The target was small ribosomal subunit protein eS1 from unclassified Theionarchaea.

Target sequence: MARQRKKDPWKSKQWYNIYAPSMFGKQHIGETPTDDPKKLIGRTIDVTGKDLSGDFKKSHIKMYFKINEVTGNEAHTEFVCHEVSRSYMRAQIRRRNTKVEAIADIATKDGKKARVTVAGLCYRTTTSKQEVALRKAISESIIQAASHLTLEQFVQELFLSKVASDAFRNAKSVYPLRRVEIVKAKVI

Starting nanobody, numbered sequentially along its chain: QVQLQESGGGLVQPGGSLRLSCAASGFTFELFEMNWVRQAPEKGLEWVSAIDSGDGETYYKDSVKGRFTVSRDNAKNTLYLQMNSLKPEDAAQYYCAKAGRSPYESSKYRGQGTQVTVSS

Predicted structure:
Amino acid sequence: MARQRKKDPWKSKQWYNIYAPSMFGKQHIGETPTDDPKKLIGRTIDVTGKDLSGDFKKSHIKMYFKINEVTGNEAHTEFVCHEVSRSYMRAQIRRRNTKVEAIADIATKDGKKARVTVAGLCYRTTTSKQEVALRKAISESIIQAASHLTLEQFVQELFLSKVASDAFRNAKSVYPLRRVEIVKAKVI
Amino acid sequence: QVQLQESGGGLVQPGGSLRLSCAASGFTFELFEMNWVRQAPEKGLEWVSAIDSGDGETYYKDSVKGRFTVSRDNAKNTLYLQMNSLKPEDAAQYYCAKAGRSPYESSKYRGQGTQVTVSS
Repeated sequence: MARQRKKDPWKSKQWYNIYAPSMFGKQHIGETPTDDPKKLIGRTIDVTGKDLSGDFKKSHIKMYFKINEVTGNEAHTEFVCHEVSRSYMRAQIRRRNTKVEAIADIATKDGKKARVTVAGLCYRTTTSKQEVALRKAISESIIQAASHLTLEQFVQELFLSKVASDAFRNAKSVYPLRRVEIVKAKVI
Repeated sequence: QVQLQESGGGLVQPGGSLRLSCAASGFTFELFEMNWVRQAPEKGLEWVSAIDSGDGETYYKDSVKGRFTVSRDNAKNTLYLQMNSLKPEDAAQYYCAKAGRSPYESSKYRGQGTQVTVSS
């Protein structure tokens, strides 16, 4: 006859502080109660770019961090994903503009891998040949940039729009671009 | 641990200039909006200026616009406030502040301040 075991009445929930990765200065990003800190491992927390940095112009960015370590009452995280809101992306597309999406599978110099989805926003419609050339120019720029950076540095340059700016500079000679936007970057 | 240290305050005549500096450590300076706030005796904190992350845009309280210039040197982890055409009403303790998740958290991340005194 199996009986359900009573939960130990001596265990109580304690509050754990959640911190961003070292790349964002271990900033406090939340808190959560639990009776078992091992339950926190693997949980993902999302933070807007504005909440993370205070910069209003980063409100369209969402950062995803996963708890990978709990020490004392502190839960520490690692970067998982950088994503731009769909409503922001929709607002960037003008009538008569063409969006060309490229995918770059990058490897950083510290051996980390990520998939980066990038949008090139063109002033005019494009031919299939022009789209292929744009995708190649954009993806090669991002792959090359990542190869010289650690994952930490790459994510910081993503957040500061430096990766997008470099890709724009490198790709605008192929076809008139209005801008380049990093839509998503996710660690593989 | 976040550390901010302001310097460059002092006594100046009306119409004079001062340049404030804020040395930052314990966080990746370039990623954050930075602010200057000030407090005159028996008054609350007053927001003065902000600069966005990276080499971002600058913002100013109306009363200082055109006279004050905020800037940052991300390589040196240093925030600056160039104050020109100083007026007696600018006299205050000036603090640099790292932006946080909310205004309340932003008030927690500031230095000891530097005193600006304008003789009238």

All structures and binding outcomes here were predicted by computer, and none was measured in an experiment.

The first step made L31→V in CDR1 of the starting design, the initial baseline. That design had no reliable placement on the target, so the leucine's partners were unknown. The mutant ranked lower. Its placement was also uncertain, leaving no contacts to explain the cost of a shorter side chain.

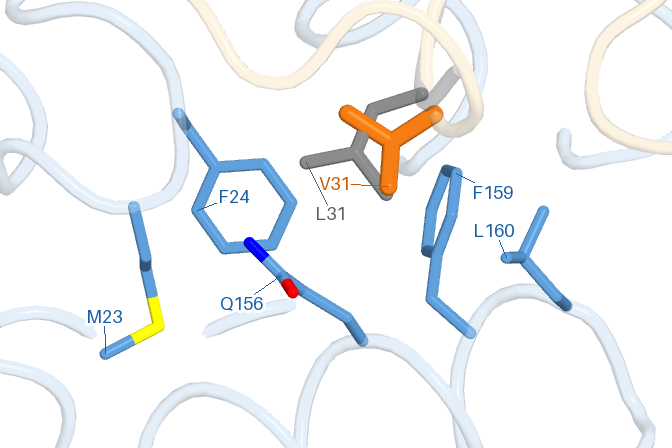
L31→V near target M23, F24, Q156, F159 and L160, with the old side chain in gray, the new one in orange and target residues in blue. Here and below, any dashes link polar atoms that lie close in one sampled model; the text goes by what most predictions agree on, which may be fewer bonds.

E30→Y replaced a CDR1 acid, whose contacts were likewise unknown, with an aromatic ring. Computed binding went down. No dependable pose emerged to show whether the lost charge or the added bulk mattered.

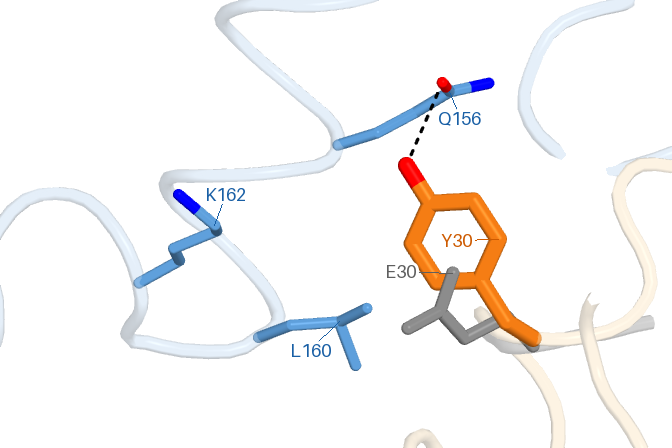
E30→Y with target Q156, L160 and K162.

In CDR2, S53→Y enlarged a small serine with no established partner. The modelled interaction got weaker. The nanobody's position remained unresolved, and so did the cause.

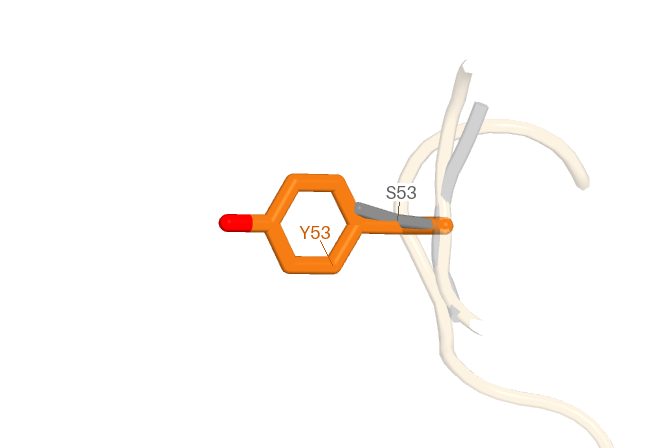
S53→Y, with the old binder laid onto the new pose and no target residue close enough to draw.

F32→W expanded a CDR1 ring that had no assignable contacts. This design ranked below the baseline. The larger aromatic surface brought no trustworthy pose to interpret.

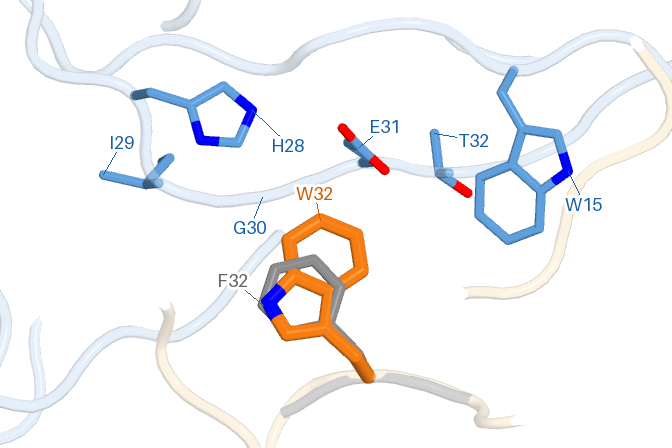
F32→W with target W15 and H28 through T32, the old binder overlaid on the new pose.

D52→R + E57→Y + G100→R replaced two CDR2 acids and a CDR3 glycine, all without known partners. Computed binding fell, and the starting sequence remained the baseline. The more positively charged variant still lacked a clear placement, and no single mutation could be blamed.

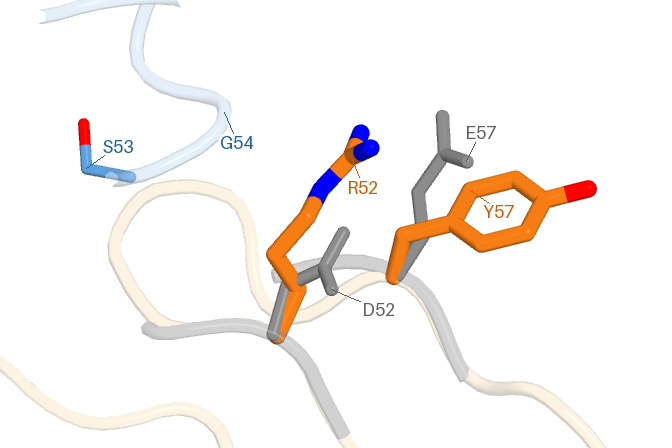
D52→R + E57→Y with target S53 and G54, the old binder overlaid on the new pose.

T28→P exchanged a CDR1 threonine, also without defined contacts, for proline. The design ranked far higher and became the baseline. The nanobody now had a credible pose, with P28 resting against target F24 and G25. Proline restricts the backbone and offers a compact nonpolar ring, so it may have both shaped CDR1 and fitted this target loop.

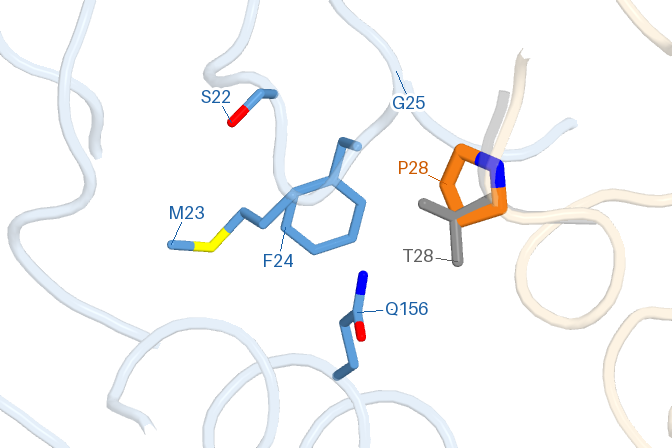
T28→P with target S22, M23, F24, G25 and Q156.

R101→H altered a CDR3 arginine that lay against target I29 and hydrogen-bonded to its backbone. Computed binding was essentially unchanged, and the baseline kept arginine. Histidine only grazed target Q27, but the backbone of binder G100 gained a hydrogen bond to that glutamine, perhaps offsetting the loss at target I29.

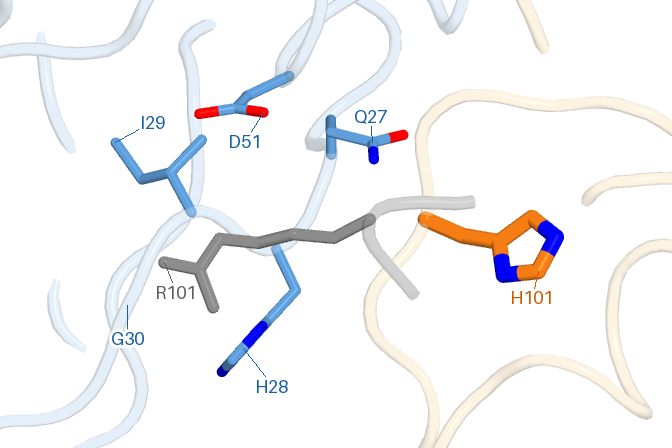
R101→H with target Q27, H28, I29, G30 and D51.

E33→A trimmed a CDR1 glutamate that touched target G54 and shared a backbone-to-backbone hydrogen bond with target S53. The modelled interaction got much stronger, and the mutation joined the baseline. Alanine preserved those contacts and also met target D55, while binder R101 gained contact with target D51. The backbone bond needed no long side chain, and removing a negative charge probably eased the approach to this acidic stretch.

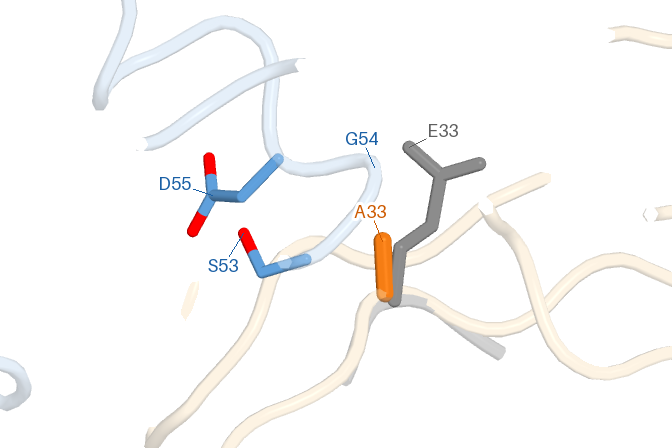
E33→A with target S53, G54 and D55.

E30→R reversed the charge of a CDR1 residue that leaned on target L160 and formed a salt bridge with target K162. The variant ranked about level with the baseline and was not adopted. Arginine still touched target L160 but paired with target E157 instead. With both charges available nearby, one salt bridge apparently substituted for the other.

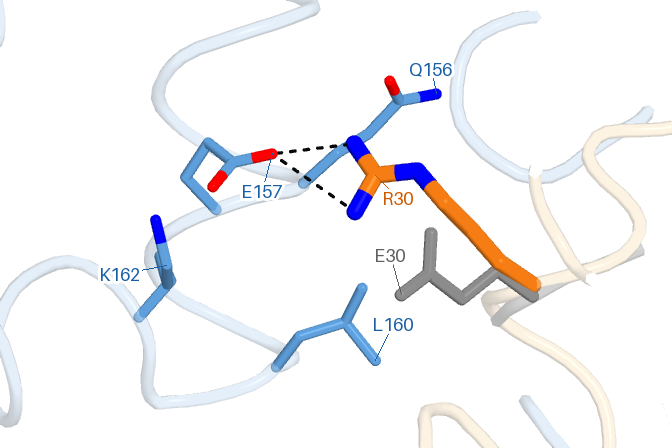
E30→R with target Q156, E157, L160 and K162.

F32→R put a flexible, charged chain in place of the CDR1 ring that now nestled against target F24, Q27 and S53. Computed binding dropped sharply. Arginine hydrogen-bonded to target Q27 and the backbone of target L52 and still touched target S53, but it lost target F24. Elsewhere, binder K98 lost its hydrogen bond to target Q27, and binder S53 its close packing with target D55. The new polar bonds seemingly could not repay the lost aromatic contact and the disturbed neighbours.

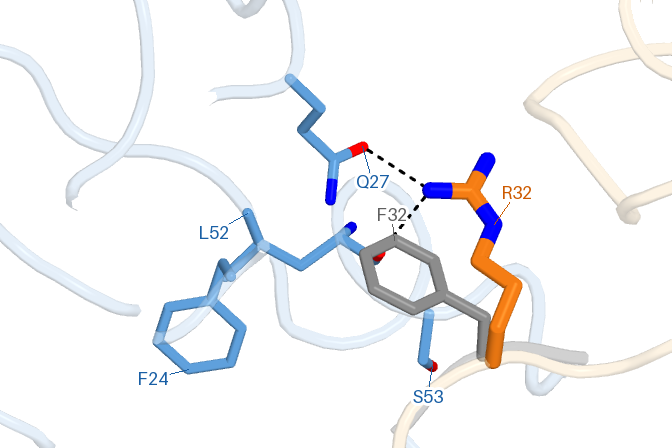
F32→R with target F24, Q27, L52 and S53.

F32→L replaced the same ring, beside target F24, Q27 and S53, with a smaller hydrophobic group. The design ranked lower, so phenylalanine stayed. Leucine reached target Q27 and S53 but not F24. Binder L31 gained contact with target F159, binder Y59 met target F56, and the backbone of binder A99 bonded to target Q27. However, packing was lost between binder S53 and target D55, and between binder R101 and target D51. Both leucine and arginine had given up target F24, suggesting that the contact between the rings mattered.

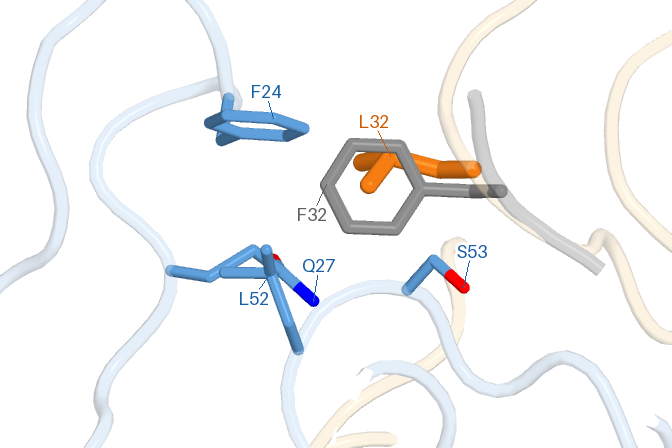
F32→L with target F24, Q27, L52 and S53.

S53→G removed the side chain of a CDR2 serine that sat against target D55 and hydrogen-bonded to it through both backbone and hydroxyl. The modelled interaction weakened, and the baseline stood. Only the backbone bond survived. Losing the hydroxyl, a good partner for a carboxylate, was the likely cost, and glycine may also have loosened the loop.

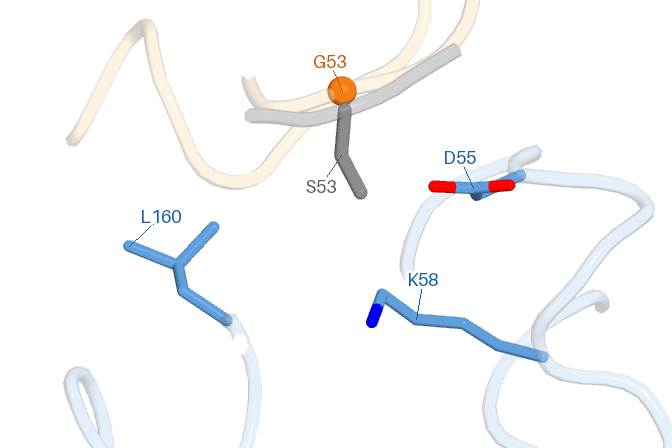
Binder S53→G with target D55, K58 and L160.

D52→N + S53→T + E57→D changed CDR2 in three places. Binder D52 had pressed against the like-charged target D55, binder S53 had hydrogen-bonded to that same aspartate, and binder E57 had formed a salt bridge with target K57. Computed binding went up, and all three mutations entered the baseline. N52 now hydrogen-bonded to target D55, T53 kept the serine's bonds while also reaching target K58, and D57 preserved the salt bridge. Relief of charge repulsion and a snugger fit were plausible reasons, though the step could not separate their contributions.

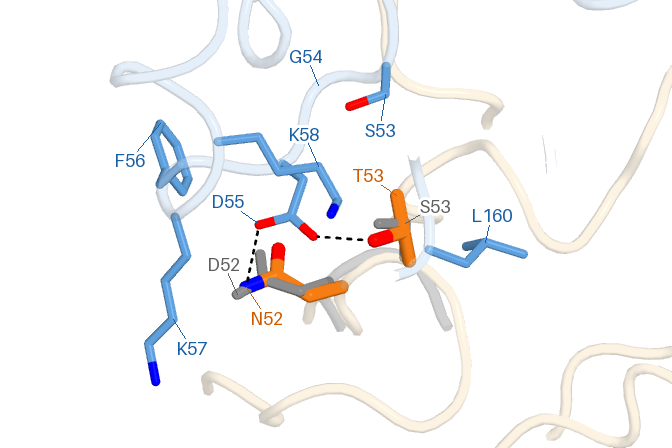
D52→N + S53→T with target S53 through K58 and L160.

N52→D + T53→V + A99→S altered the two CDR2 residues bonded to target D55, along with a CDR3 alanine that lightly brushed target Q27, S53 and G54. The variant ranked far below the baseline and was set aside. D52 again placed a negative charge beside target D55 instead of a hydrogen bond. V53 kept the backbone bond and the contacts with target D55 and K58, but had no hydroxyl to offer. S99 only skimmed target S53 and G54, and binder R101 lost contact with target D51. Poorer pairing with target D55 probably hurt, although no mutation was isolated.

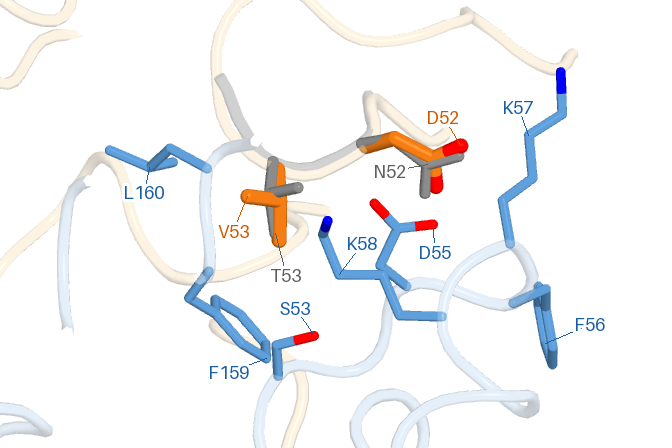
N52→D + T53→V with target S53, D55 through K58, F159 and L160.

P28→A substituted a methyl side chain for the CDR1 proline ring lying against target F24 and G25. The modelled interaction became much weaker, and proline was retained. Alanine lost those partners and made only glancing contact with target M23 and Q156. Since threonine had also fared much worse here, proline's shape or rigidity was probably what counted.

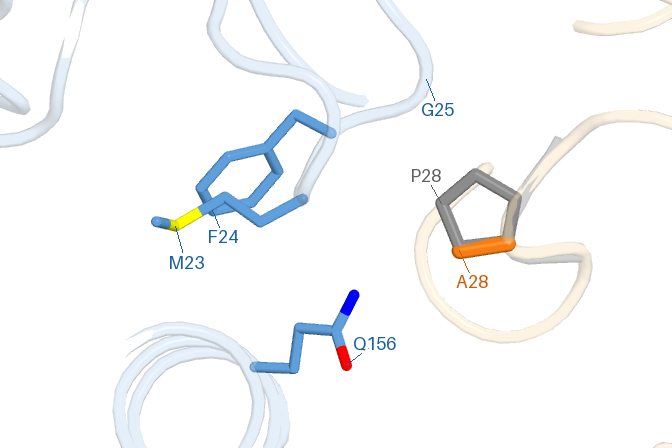
P28→A with target M23, F24, G25 and Q156.

The best design overall carried T28→P + E33→A + D52→N + S53→T + E57→D. It ranked far higher than the start and had a confidently predicted interface.

Final sequence: QVQLQESGGGLVQPGGSLRLSCAASGFPFELFAMNWVRQAPEKGLEWVSAINTGDGDTYYKDSVKGRFTVSRDNAKNTLYLQMNSLKPEDAAQYYCAKAGRSPYESSKYRGQGTQVTVSS

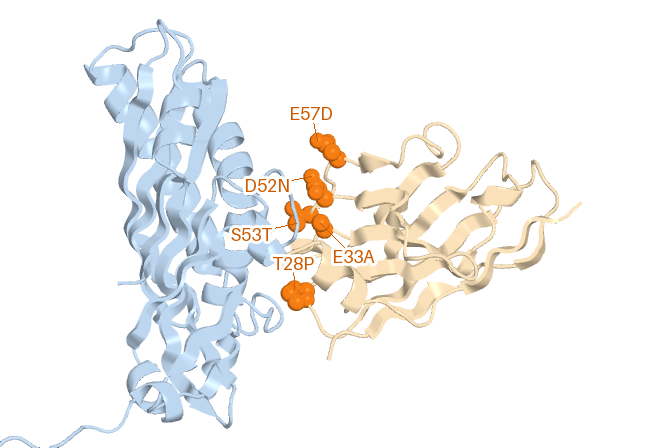
The whole final complex, with the target in pale blue, the binder in pale orange and side chains that differ from the start as orange spheres.

Against this target, the predictions favored a nonpolar CDR1 surface around target F24, built from binder P28, L31 and F32, with L31 also reaching target Q156 and L160. They preferred small, neutral alanine to glutamate at binder position 33, whose backbone bonded to target S53. Binder position 30 accepted either glutamate or arginine, each able to touch target L160 and find an opposite charge.

In CDR2, the predictions favored neutral hydrogen-bond donors facing target D55, as in binder N52 and T53, alongside an acid at position 57 paired with target K57. In CDR3, binder K98 and E105 hydrogen-bonded to target Q27 but were never varied, while binder R101 touched target I29 and D51 and had earlier tolerated histidine. The computed outcomes argued against giving up the binder's proline at 28 or phenylalanine at 32, against an acid at 33 or glycine at 53, and, less directly, against an acid at 52 beside target D55.